# Designing a minibinder for a Gemmatimonadetes nuclear transport factor 2 family protein

The target is a nuclear transport factor 2 family protein from Gemmatimonadetes.

Target sequence: MRKFRVTLLLTAAILVAPAVADAQDDAEAGAVATVQALFDAMAARDGDAIRNLLTEGATFVATAETPDGVQVRESTGADFAASIGQPGPALLERMWDPHVMIEGPIAVVWTPYDFHVDGQFSHCGIDAVSLVHTSDGWKISSIAYTRETEDCEPSPLGPPPGD

Starting binder: MEELREKIEEYRELDEEQAEKYEELEELVEELEEVVEYGLGTPEEREELIKEAKKVFYDIYMWSPLPEMAAVWLLFRELVDRVRELR

Computed backbone of the complex, before any changes:
């Protein structure tokens, strides 16, 4: 009668998943924080802060549906920063439930947003934000976005403060 | 006051995509200027006109935010303040 030796295999569980998840969570938080910093700089009308969050060649592409079809407006991040850095009505852009895709030094933040001008609802849509990680941190390389003035779902954030 | 309307017309010529919105804004600004000059309307009527003018102006502004629009906005805000100062 042969005795079977039960060899207890001590598997060293390499706890790589928590460390990888922590690094990815930090990168995702960094990408989202960069988008939020852009919104904060817009509210402050700080054109220099806006420029520092963008790559030099950053592009902005607005889309809107009209009875004549989809309208597209392209502009540069430099022109955007210059415009917002001038005096103007109060600006408030908000996001909720951002979806983040990251691979190494690139990220996409896909997020619903709403926008209030002078404390009044202006429009809503989706921001599709492309980012690159540089030696100075995350920078926005482009924003493509939809612009809807009607048929917006209510924001889960509720009405903005002071309104 | 005439300076605001002149600037609106100037930028209407530069931004043909939004020409109809600029024309609407020009008409609303004329109405606000008449409110100031002649003391027209109730406070409620004046606020509705302001709201309408703001909606049109901010639509133009957010679709095509040009640095030059800062001067237009400052003049527009001054007109709104003048309307709200009426008794």
């Amino acid at each position: 009668m042969r005795k079977f030796r039960v060899t207890l295999l001590l598997t060293a569980a390499i706890l790589v998943a928590p460390a990888v998840a922590d690094a990815q969570d930090d990168a995702e938080a960094g990408a989202v924080a960069t988008v939020q910093a852009l919104f904060d700089a817009m509210a402050a009308r700080d054109g220099d802060a806006i420029r520092n969050l963008l790559t030099e060649g950053a592009t902005f592409v607005a889309t809107a549906e009209t009875p004549d079809g989809v309208q597209v407006r392209e502009s540069t991040g430099a022109d955007f920063a210059a415009s917002i850095g001038q005096p103007g009505p109060a600006l408030l852009e908000r996001m909720w439930d951002p979806h983040v895709m990251i691979e190494g030094p690139i990220a996409v933040v896909w997020t619903p947003y709403d926008f209030h001008v002078d404390g009044q609802f202006s429009h809503c849509g989706i921001d599709a934000v492309s980012l690159v990680h540089t030696s100075d941190g995350w920078k926005i390389s482009s924003i493509a976005y939809t612009r809807e003035t009607e048929d917006c779902e209510p924001s889960p954030l509720g009405p903005p403060p002071g309104d | 006051m005439e300076e605001l309307r002149e600037k609106i017309e100037e930028y209407r010529e530069l931004d043909e995509e939004q020409a109809e919105k600029y024309e609407e804004l020009e008409e609303l600004v004329e109405e606000l200027e008449e409110v100031v000059e002649y003391g027209l309307g109730t406070p409620e009527e004046r606020e509705e006109l302001i709201k309408e003018a703001k909606k049109v102006f901010y639509d133009i502004y957010m679709w095509s935010p040009l640095p030059e629009m800062a001067a237009v906005w400052l003049l527009f805000r001054e007109l709104v303040d003048r309307v709200r100062e009426l008794r």

Every structure and outcome here comes from computer prediction, not from laboratory measurement.

## Round 1: What happens with histidine in place of Ser64, leucine in place of Pro65, serine in place of Leu66 and valine in place of Pro67?

Predicted affinity rises, and this binder becomes the baseline. The mutations span the turn from its third helix into its fourth. Where Pro65 made a backbone hydrogen bond to target Ser83, Leu65 nestles against Phe80, Ser83 and Ile84. Val67 keeps the proline's contact with target Ala82 and trades Ser83 for Gln86, while position 66 stays peripheral.

Target Arg73 loses its bonds to binder Ser64 and Glu17 but gains a backbone hydrogen bond with Trp63. Leucine covering a hydrophobic patch is a plausible source of the gain, though the four mutations cannot be separated.

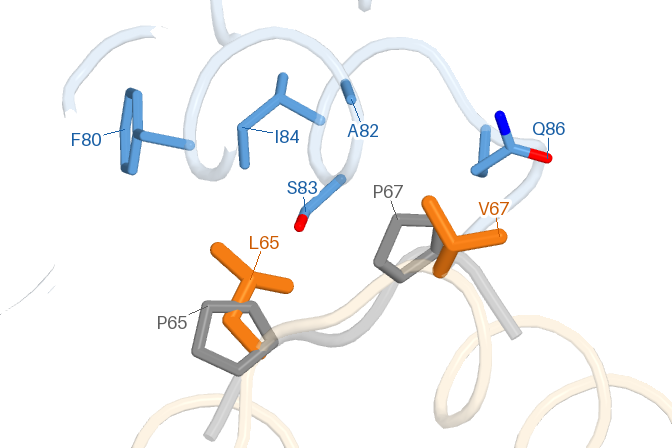
Binder Leu65 and Val67 replace prolines near target Phe80, Ser83 and Gln86, with old side chains gray, new ones orange and target residues blue. In every panel, a dashed line is a polar contact in that particular model; the text goes by what most predictions agree on, which may be fewer bonds.

## Round 2: How does the binder fare with leucine in place of Lys54 and lysine in place of Val67?

Predicted affinity falls sharply. Lys54, on the third helix, forms a salt bridge with target Asp118, whereas uncharged leucine only grazes Gln120. Lys67 still meets target Ala82 and Gln86, so the missing charge pair is the likelier cause.

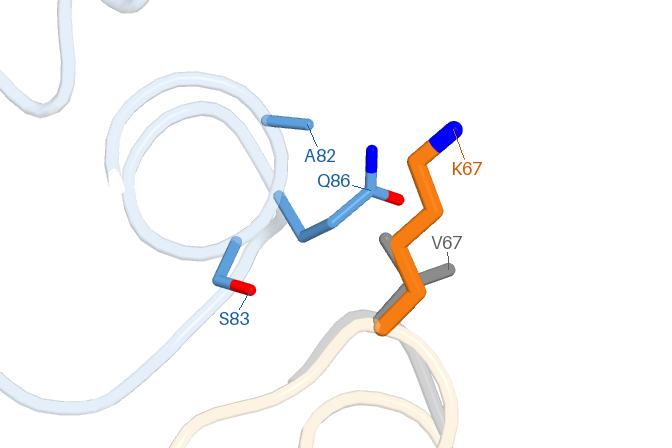
Lysine in place of binder Val67, beside target Ala82, Ser83 and Gln86.

## Round 3: What about serine in place of Asp59, glutamate in place of Tyr61 and tyrosine in place of Ser66?

The result is a steep fall in predicted affinity, with no reliable docking arrangement. In the baseline, the third helix's Asp59 pairs with target Arg147, and Tyr61 hydrogen-bonds to target Arg45 while resting on Pro89. Serine lacks the charge and glutamate lacks the ring, so either could matter, as could the added bulk at loop position 66.

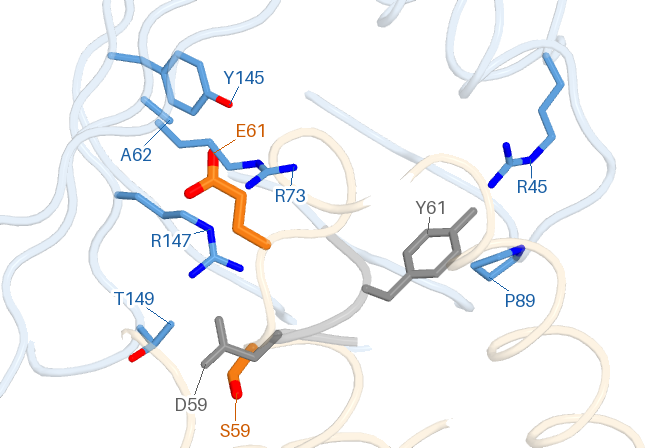
Binder Glu61 and Ser59, laid onto the baseline's pose near target Arg45, Pro89 and Arg147.

## Round 4: What follows from leucine in place of Glu17, tryptophan in place of Asp59, glutamine in place of Tyr61 and proline in place of Ser66?

Predicted affinity again falls a long way, and the binder's placement is uncertain. Its loop residues Glu17 and Ser66 have only marginal contacts to lose. Suspicion rests more on removing the charge that faces target Arg147 and the ring that covers Pro89.

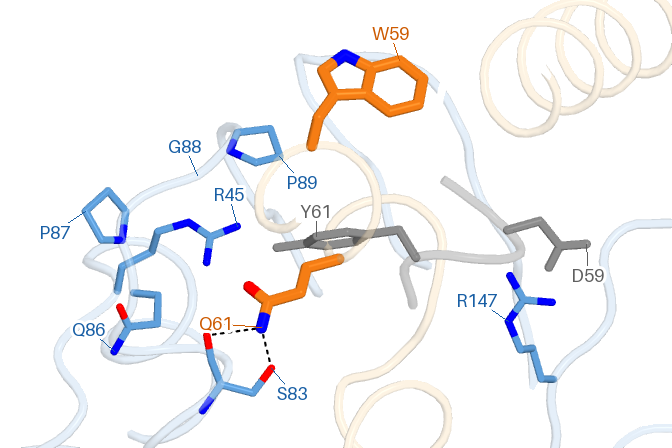
Glutamine in place of binder Tyr61 and tryptophan in place of Asp59, with target Arg45, Pro89 and Arg147.

## Round 5: What comes of arginine in place of Lys51, proline in place of Ala71 and lysine in place of Arg77?

Predicted affinity rises, and all three mutations join the baseline. On the third helix, Lys51 only brushes target Gln120, while the longer arginine makes a hydrogen bond with it involving the backbone. Binder positions 71 and 77, in the fourth helix, make no lasting target contact before or after. The new bond may explain the gain, but indirect effects from that helix remain possible.

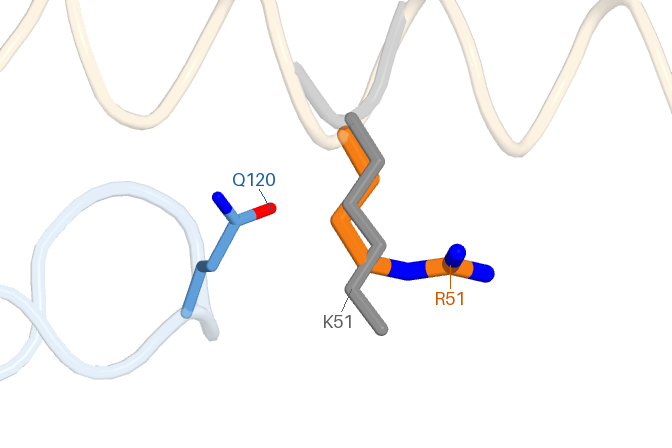
Arginine in place of binder Lys51, next to target Gln120.

## Round 6: What is the effect of methionine in place of Arg51, tyrosine in place of Leu65, threonine in place of Ala70 and asparagine in place of Trp73?

A large fall in predicted affinity follows, and no trustworthy pose emerges. The baseline lays Ala70 against target Gln86 and Trp73 across the Pro87–Gly88–Pro89 loop, a surface that small, polar asparagine would struggle to cover. Tyrosine may also crowd Leu65's site by target Phe80, and methionine cannot offer arginine's hydrogen-bonding group to Gln120.

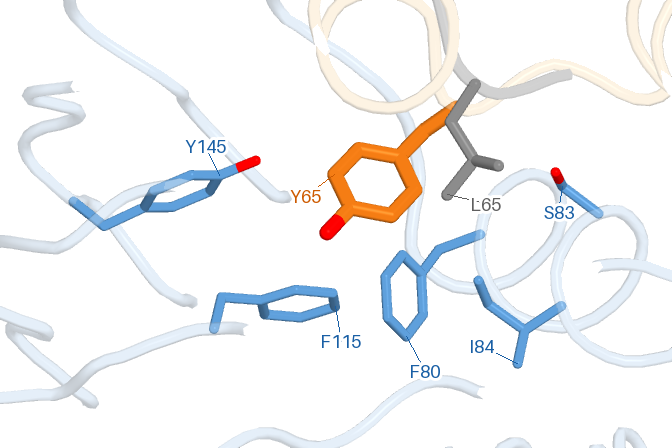
Tyrosine in place of binder Leu65, with target Phe80, Ser83 and Ile84.

## Round 7: Where do leucine in place of Tyr11 and leucine in place of Met62 lead?

Predicted affinity rises, so both are carried forward. Leu62, on the third helix, sits against target Phe115 and Val117 just as methionine did. Position 11, in the first helix, stays off the interface, and Leu65 loses touch with target Ile84. Leucine's less flexible side chain may suit the hydrophobic site, but the contacts do not explain the gain.

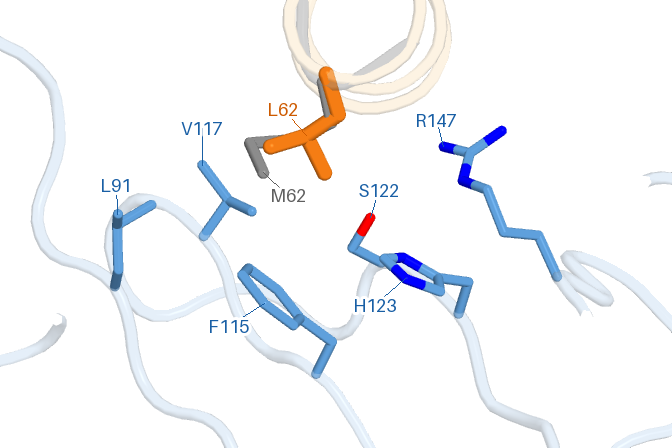
Leucine in place of binder Met62, beside target Phe115 and Val117.

## Round 8: What do aspartate in place of Glu17 and glutamate in place of Lys55 do?

Predicted affinity holds about level, and the baseline stays. The shorter Asp17 gives up the hydrogen bond that Glu17 now makes to target Gln71. Reversing the charge at position 55, on the third helix, removes a salt bridge with target Glu150. Both interactions appear dispensable, perhaps because water competes well for them.

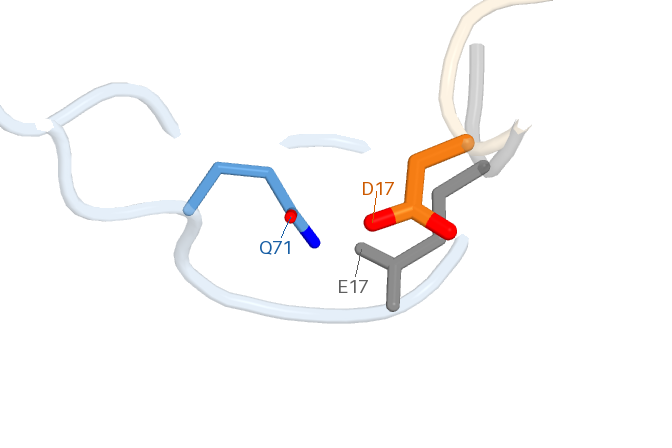
Aspartate in place of binder Glu17, near target Gln71.

## Round 9: What happens with lysine in place of Arg51, phenylalanine in place of His64, leucine in place of Ser66 and proline in place of Val67?

Predicted affinity falls. Lys51 loses the bond to target Gln120, and Leu66 stays peripheral. Val67 touches target Ala82 and Gln86 and has a backbone hydrogen bond to Ser83, but proline, which has no amide hydrogen to donate, merely skims Ser83.

Phe64 leans on target Arg73, which also gains salt bridges with binder Asp15 and Glu17. These additions apparently do not offset the losses.

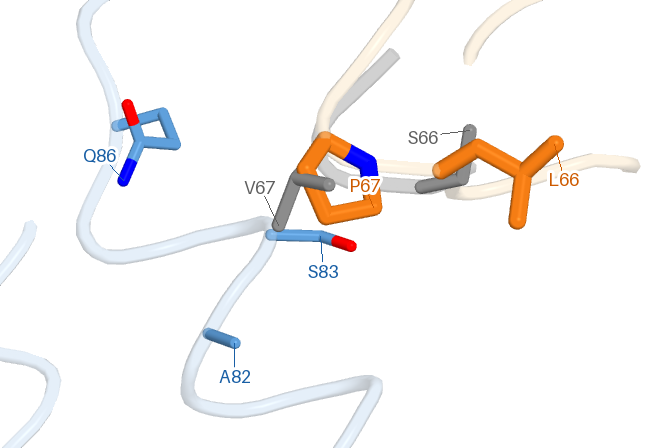
Proline in place of binder Val67 and leucine in place of Ser66, near target Ala82, Ser83 and Gln86.

## Round 10: How about lysine in place of Gln18, methionine in place of Asp59, methionine in place of Leu62 and phenylalanine in place of Trp73?

Here predicted affinity falls heavily. Met59 touches target Thr149 but forfeits the salt bridge with Arg147. Lys18, in a binder loop, gains a hydrogen bond to target Gln71 yet brings positive charge close to that same arginine. Met62 and Phe73 keep their predecessors' partners, which points toward poor charge matching around Arg147.

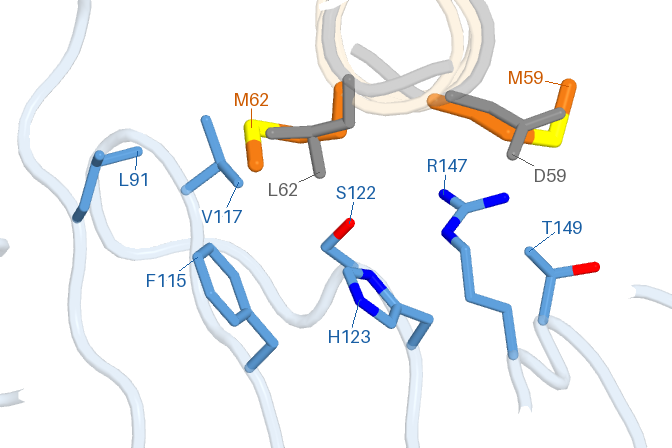
Methionines in place of binder Leu62 and Asp59, with target Phe115, Val117, Arg147 and Thr149.

## Round 11: What results from isoleucine in place of Gln18, lysine in place of Tyr58 and leucine in place of Ala70?

Predicted affinity falls far below the baseline, without a dependable pose. Tyr58, on the third helix, lies against target Pro89, Val117 and Asp118 and hydrogen-bonds to the aspartate. Lysine could pair with that acid but probably cannot replace the ring. Gln18 has little contact to lose, while Leu70 might crowd target Gln86.

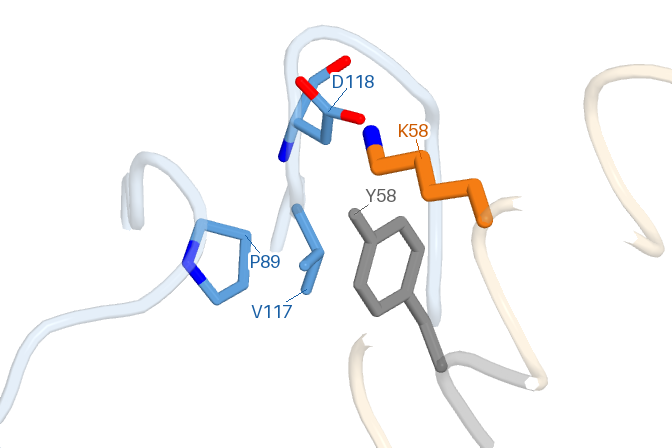
Lysine in place of binder Tyr58, laid onto the baseline's pose beside target Pro89, Val117 and Asp118.

## Round 12: What changes with tryptophan in place of Tyr58 and glutamate in place of Trp63?

The fall in predicted affinity is large, and the binder shifts position. Trp63, late in the third helix, spreads over target Ala62, Ala64, Gln71, Val72, Arg73 and Arg147. Glutamate makes only glancing contact with the arginines despite its complementary charge. Trp58 keeps tyrosine's neighbours and hydrogen-bonds to the backbone of target Val117, so losing Trp63's broad ring is the stronger suspect.

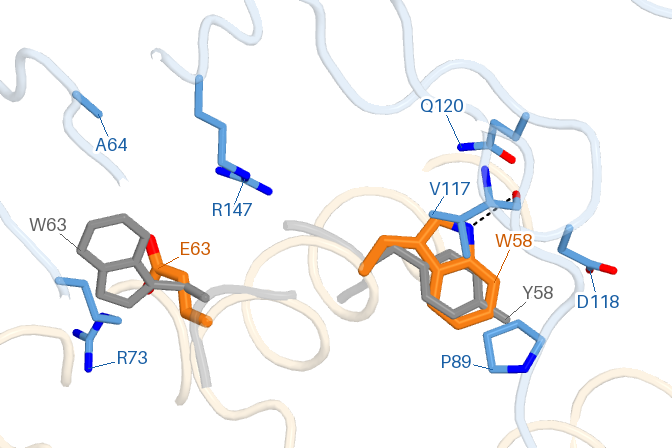
Glutamate in place of binder Trp63 and tryptophan in place of Tyr58, with target Ala64, Arg73, Val117 and Arg147.

## Round 13: What about glutamine in place of Glu17 and glutamate in place of Tyr61?

Predicted affinity falls steeply. Glu61 still touches target Pro89, but the hydrogen bond to Arg45 disappears and no salt bridge replaces it. Binder Leu65 also slips off target Ser83. Gln17 loses the bond to target Gln71, a loss tolerated in round 8, which suggests the tyrosine matters more.

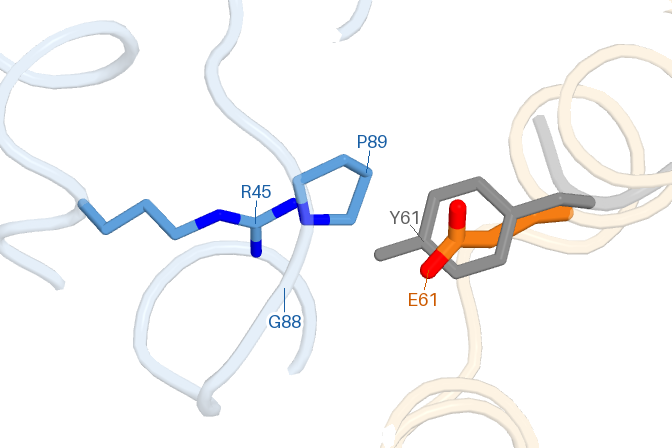
Glutamate in place of binder Tyr61, near target Arg45, Gly88 and Pro89.

## Round 14: How do tyrosine in place of Gln18 and glutamate in place of Tyr58 play out?

They bring a sharp fall in predicted affinity. Glu58 keeps contact with target Val117 but leaves Pro89 and sets a negative charge beside Asp118, where tyrosine made a hydrogen bond. Binder Arg51 and Lys54 also let go of target Gln120. Tyr18 only grazes target Arg147, so repulsion and lost packing at position 58 offer the simpler explanation.

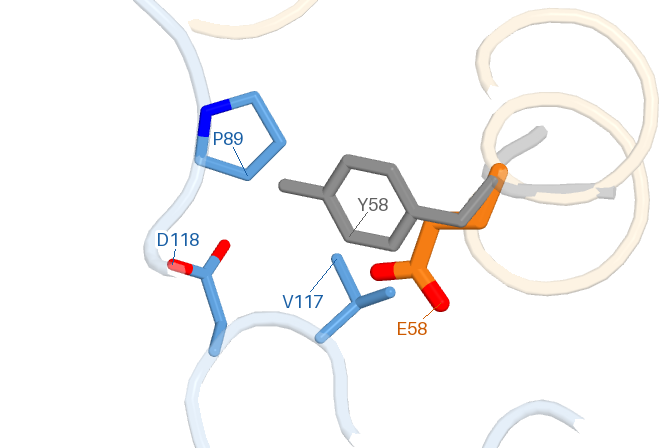
Glutamate in place of binder Tyr58, beside target Pro89, Val117 and Asp118.

## Round 15: What follows from leucine in place of Gln18, isoleucine in place of Arg51, histidine in place of Tyr61 and asparagine in place of Trp63?

Predicted affinity falls drastically, leaving the binding arrangement unresolved. Histidine may be too short to reach target Arg45, and asparagine too small to cover the strands around Ala62 and Arg73. Isoleucine also removes the arginine facing target Gln120, while position 18 has only slight contacts at stake. The blame cannot be divided.

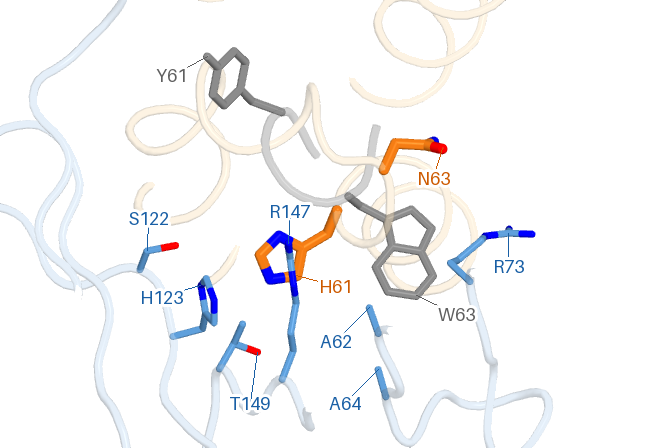
Asparagine in place of binder Trp63 and histidine in place of Tyr61, with target Ala62, Arg73 and Arg147.

## Round 16: What comes of isoleucine in place of Leu14, lysine in place of Arg51, phenylalanine in place of His64 and proline in place of Val67?

Predicted affinity falls. Position 14, in the first helix, has no lasting target contact, and Phe64 only brushes target Arg73, as histidine does. Pro67 touches target Ala82 and Ser83 but loses Gln86 and the backbone hydrogen bond, while Lys51 drops its bond to Gln120. Round 9 shares these three mutations and a similar outcome, implicating them as a group.

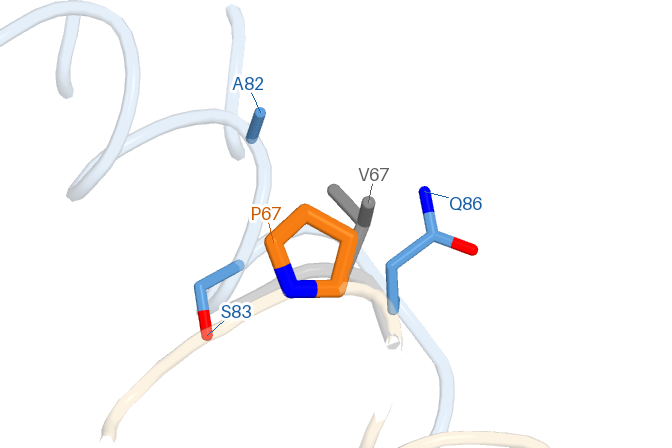
Proline in place of binder Val67, near target Ala82, Ser83 and Gln86.

## The final design

The best design is the baseline from round 7, which combines the mutations of rounds 1, 5 and 7. Its predicted affinity is far above the starting binder's, and its interface is modelled with confidence.

Final binder: MEELREKIEELRELDEEQAEKYEELEELVEELEEVVEYGLGTPEEREELIREAKKVFYDIYLWHLSVEMAPVWLLFKELVDRVRELR

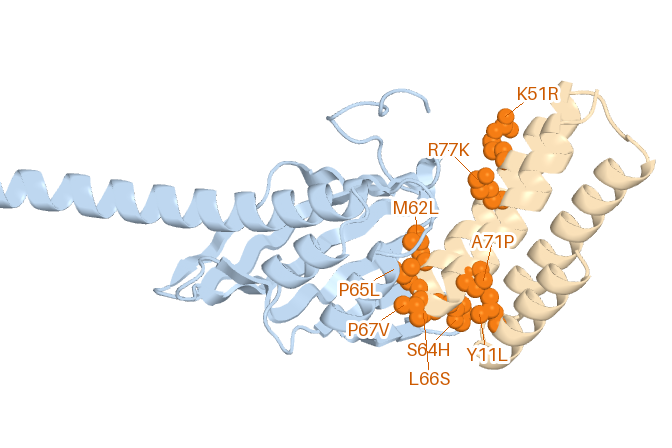
The final complex, with the target pale blue, the binder pale orange and side chains that differ from the start as orange spheres.

## What this target wants from a binder

The predictions favor an interface centred on the binder's third helix, although every round changes several residues, so individual roles are inferred. That helix presents three aromatics: Tyr58 against target Pro89, Val117 and Asp118, Tyr61 between Arg45 and Pro89, and Trp63 across the strands around Arg73. They are supported by a positive Lys54 facing target Asp118, a negative Asp59 facing Arg147, and Arg51 reaching Gln120.

Hydrophobic side chains are favored at Leu62, against target Phe115 and Val117, and at Leu65, against Phe80. In the fourth helix, the favored set is Val67 by target Ala82, a small Ala70 by Gln86, and Trp73 over the Pro87–Pro89 loop. Binder positions 17 and 55 look more forgiving.

The predictions argue against trading the aromatics for smaller polar or charged residues, neutralizing positions 54 or 59, placing like charges beside target Asp118 or Arg147, and combining Lys51, Phe64 and Pro67.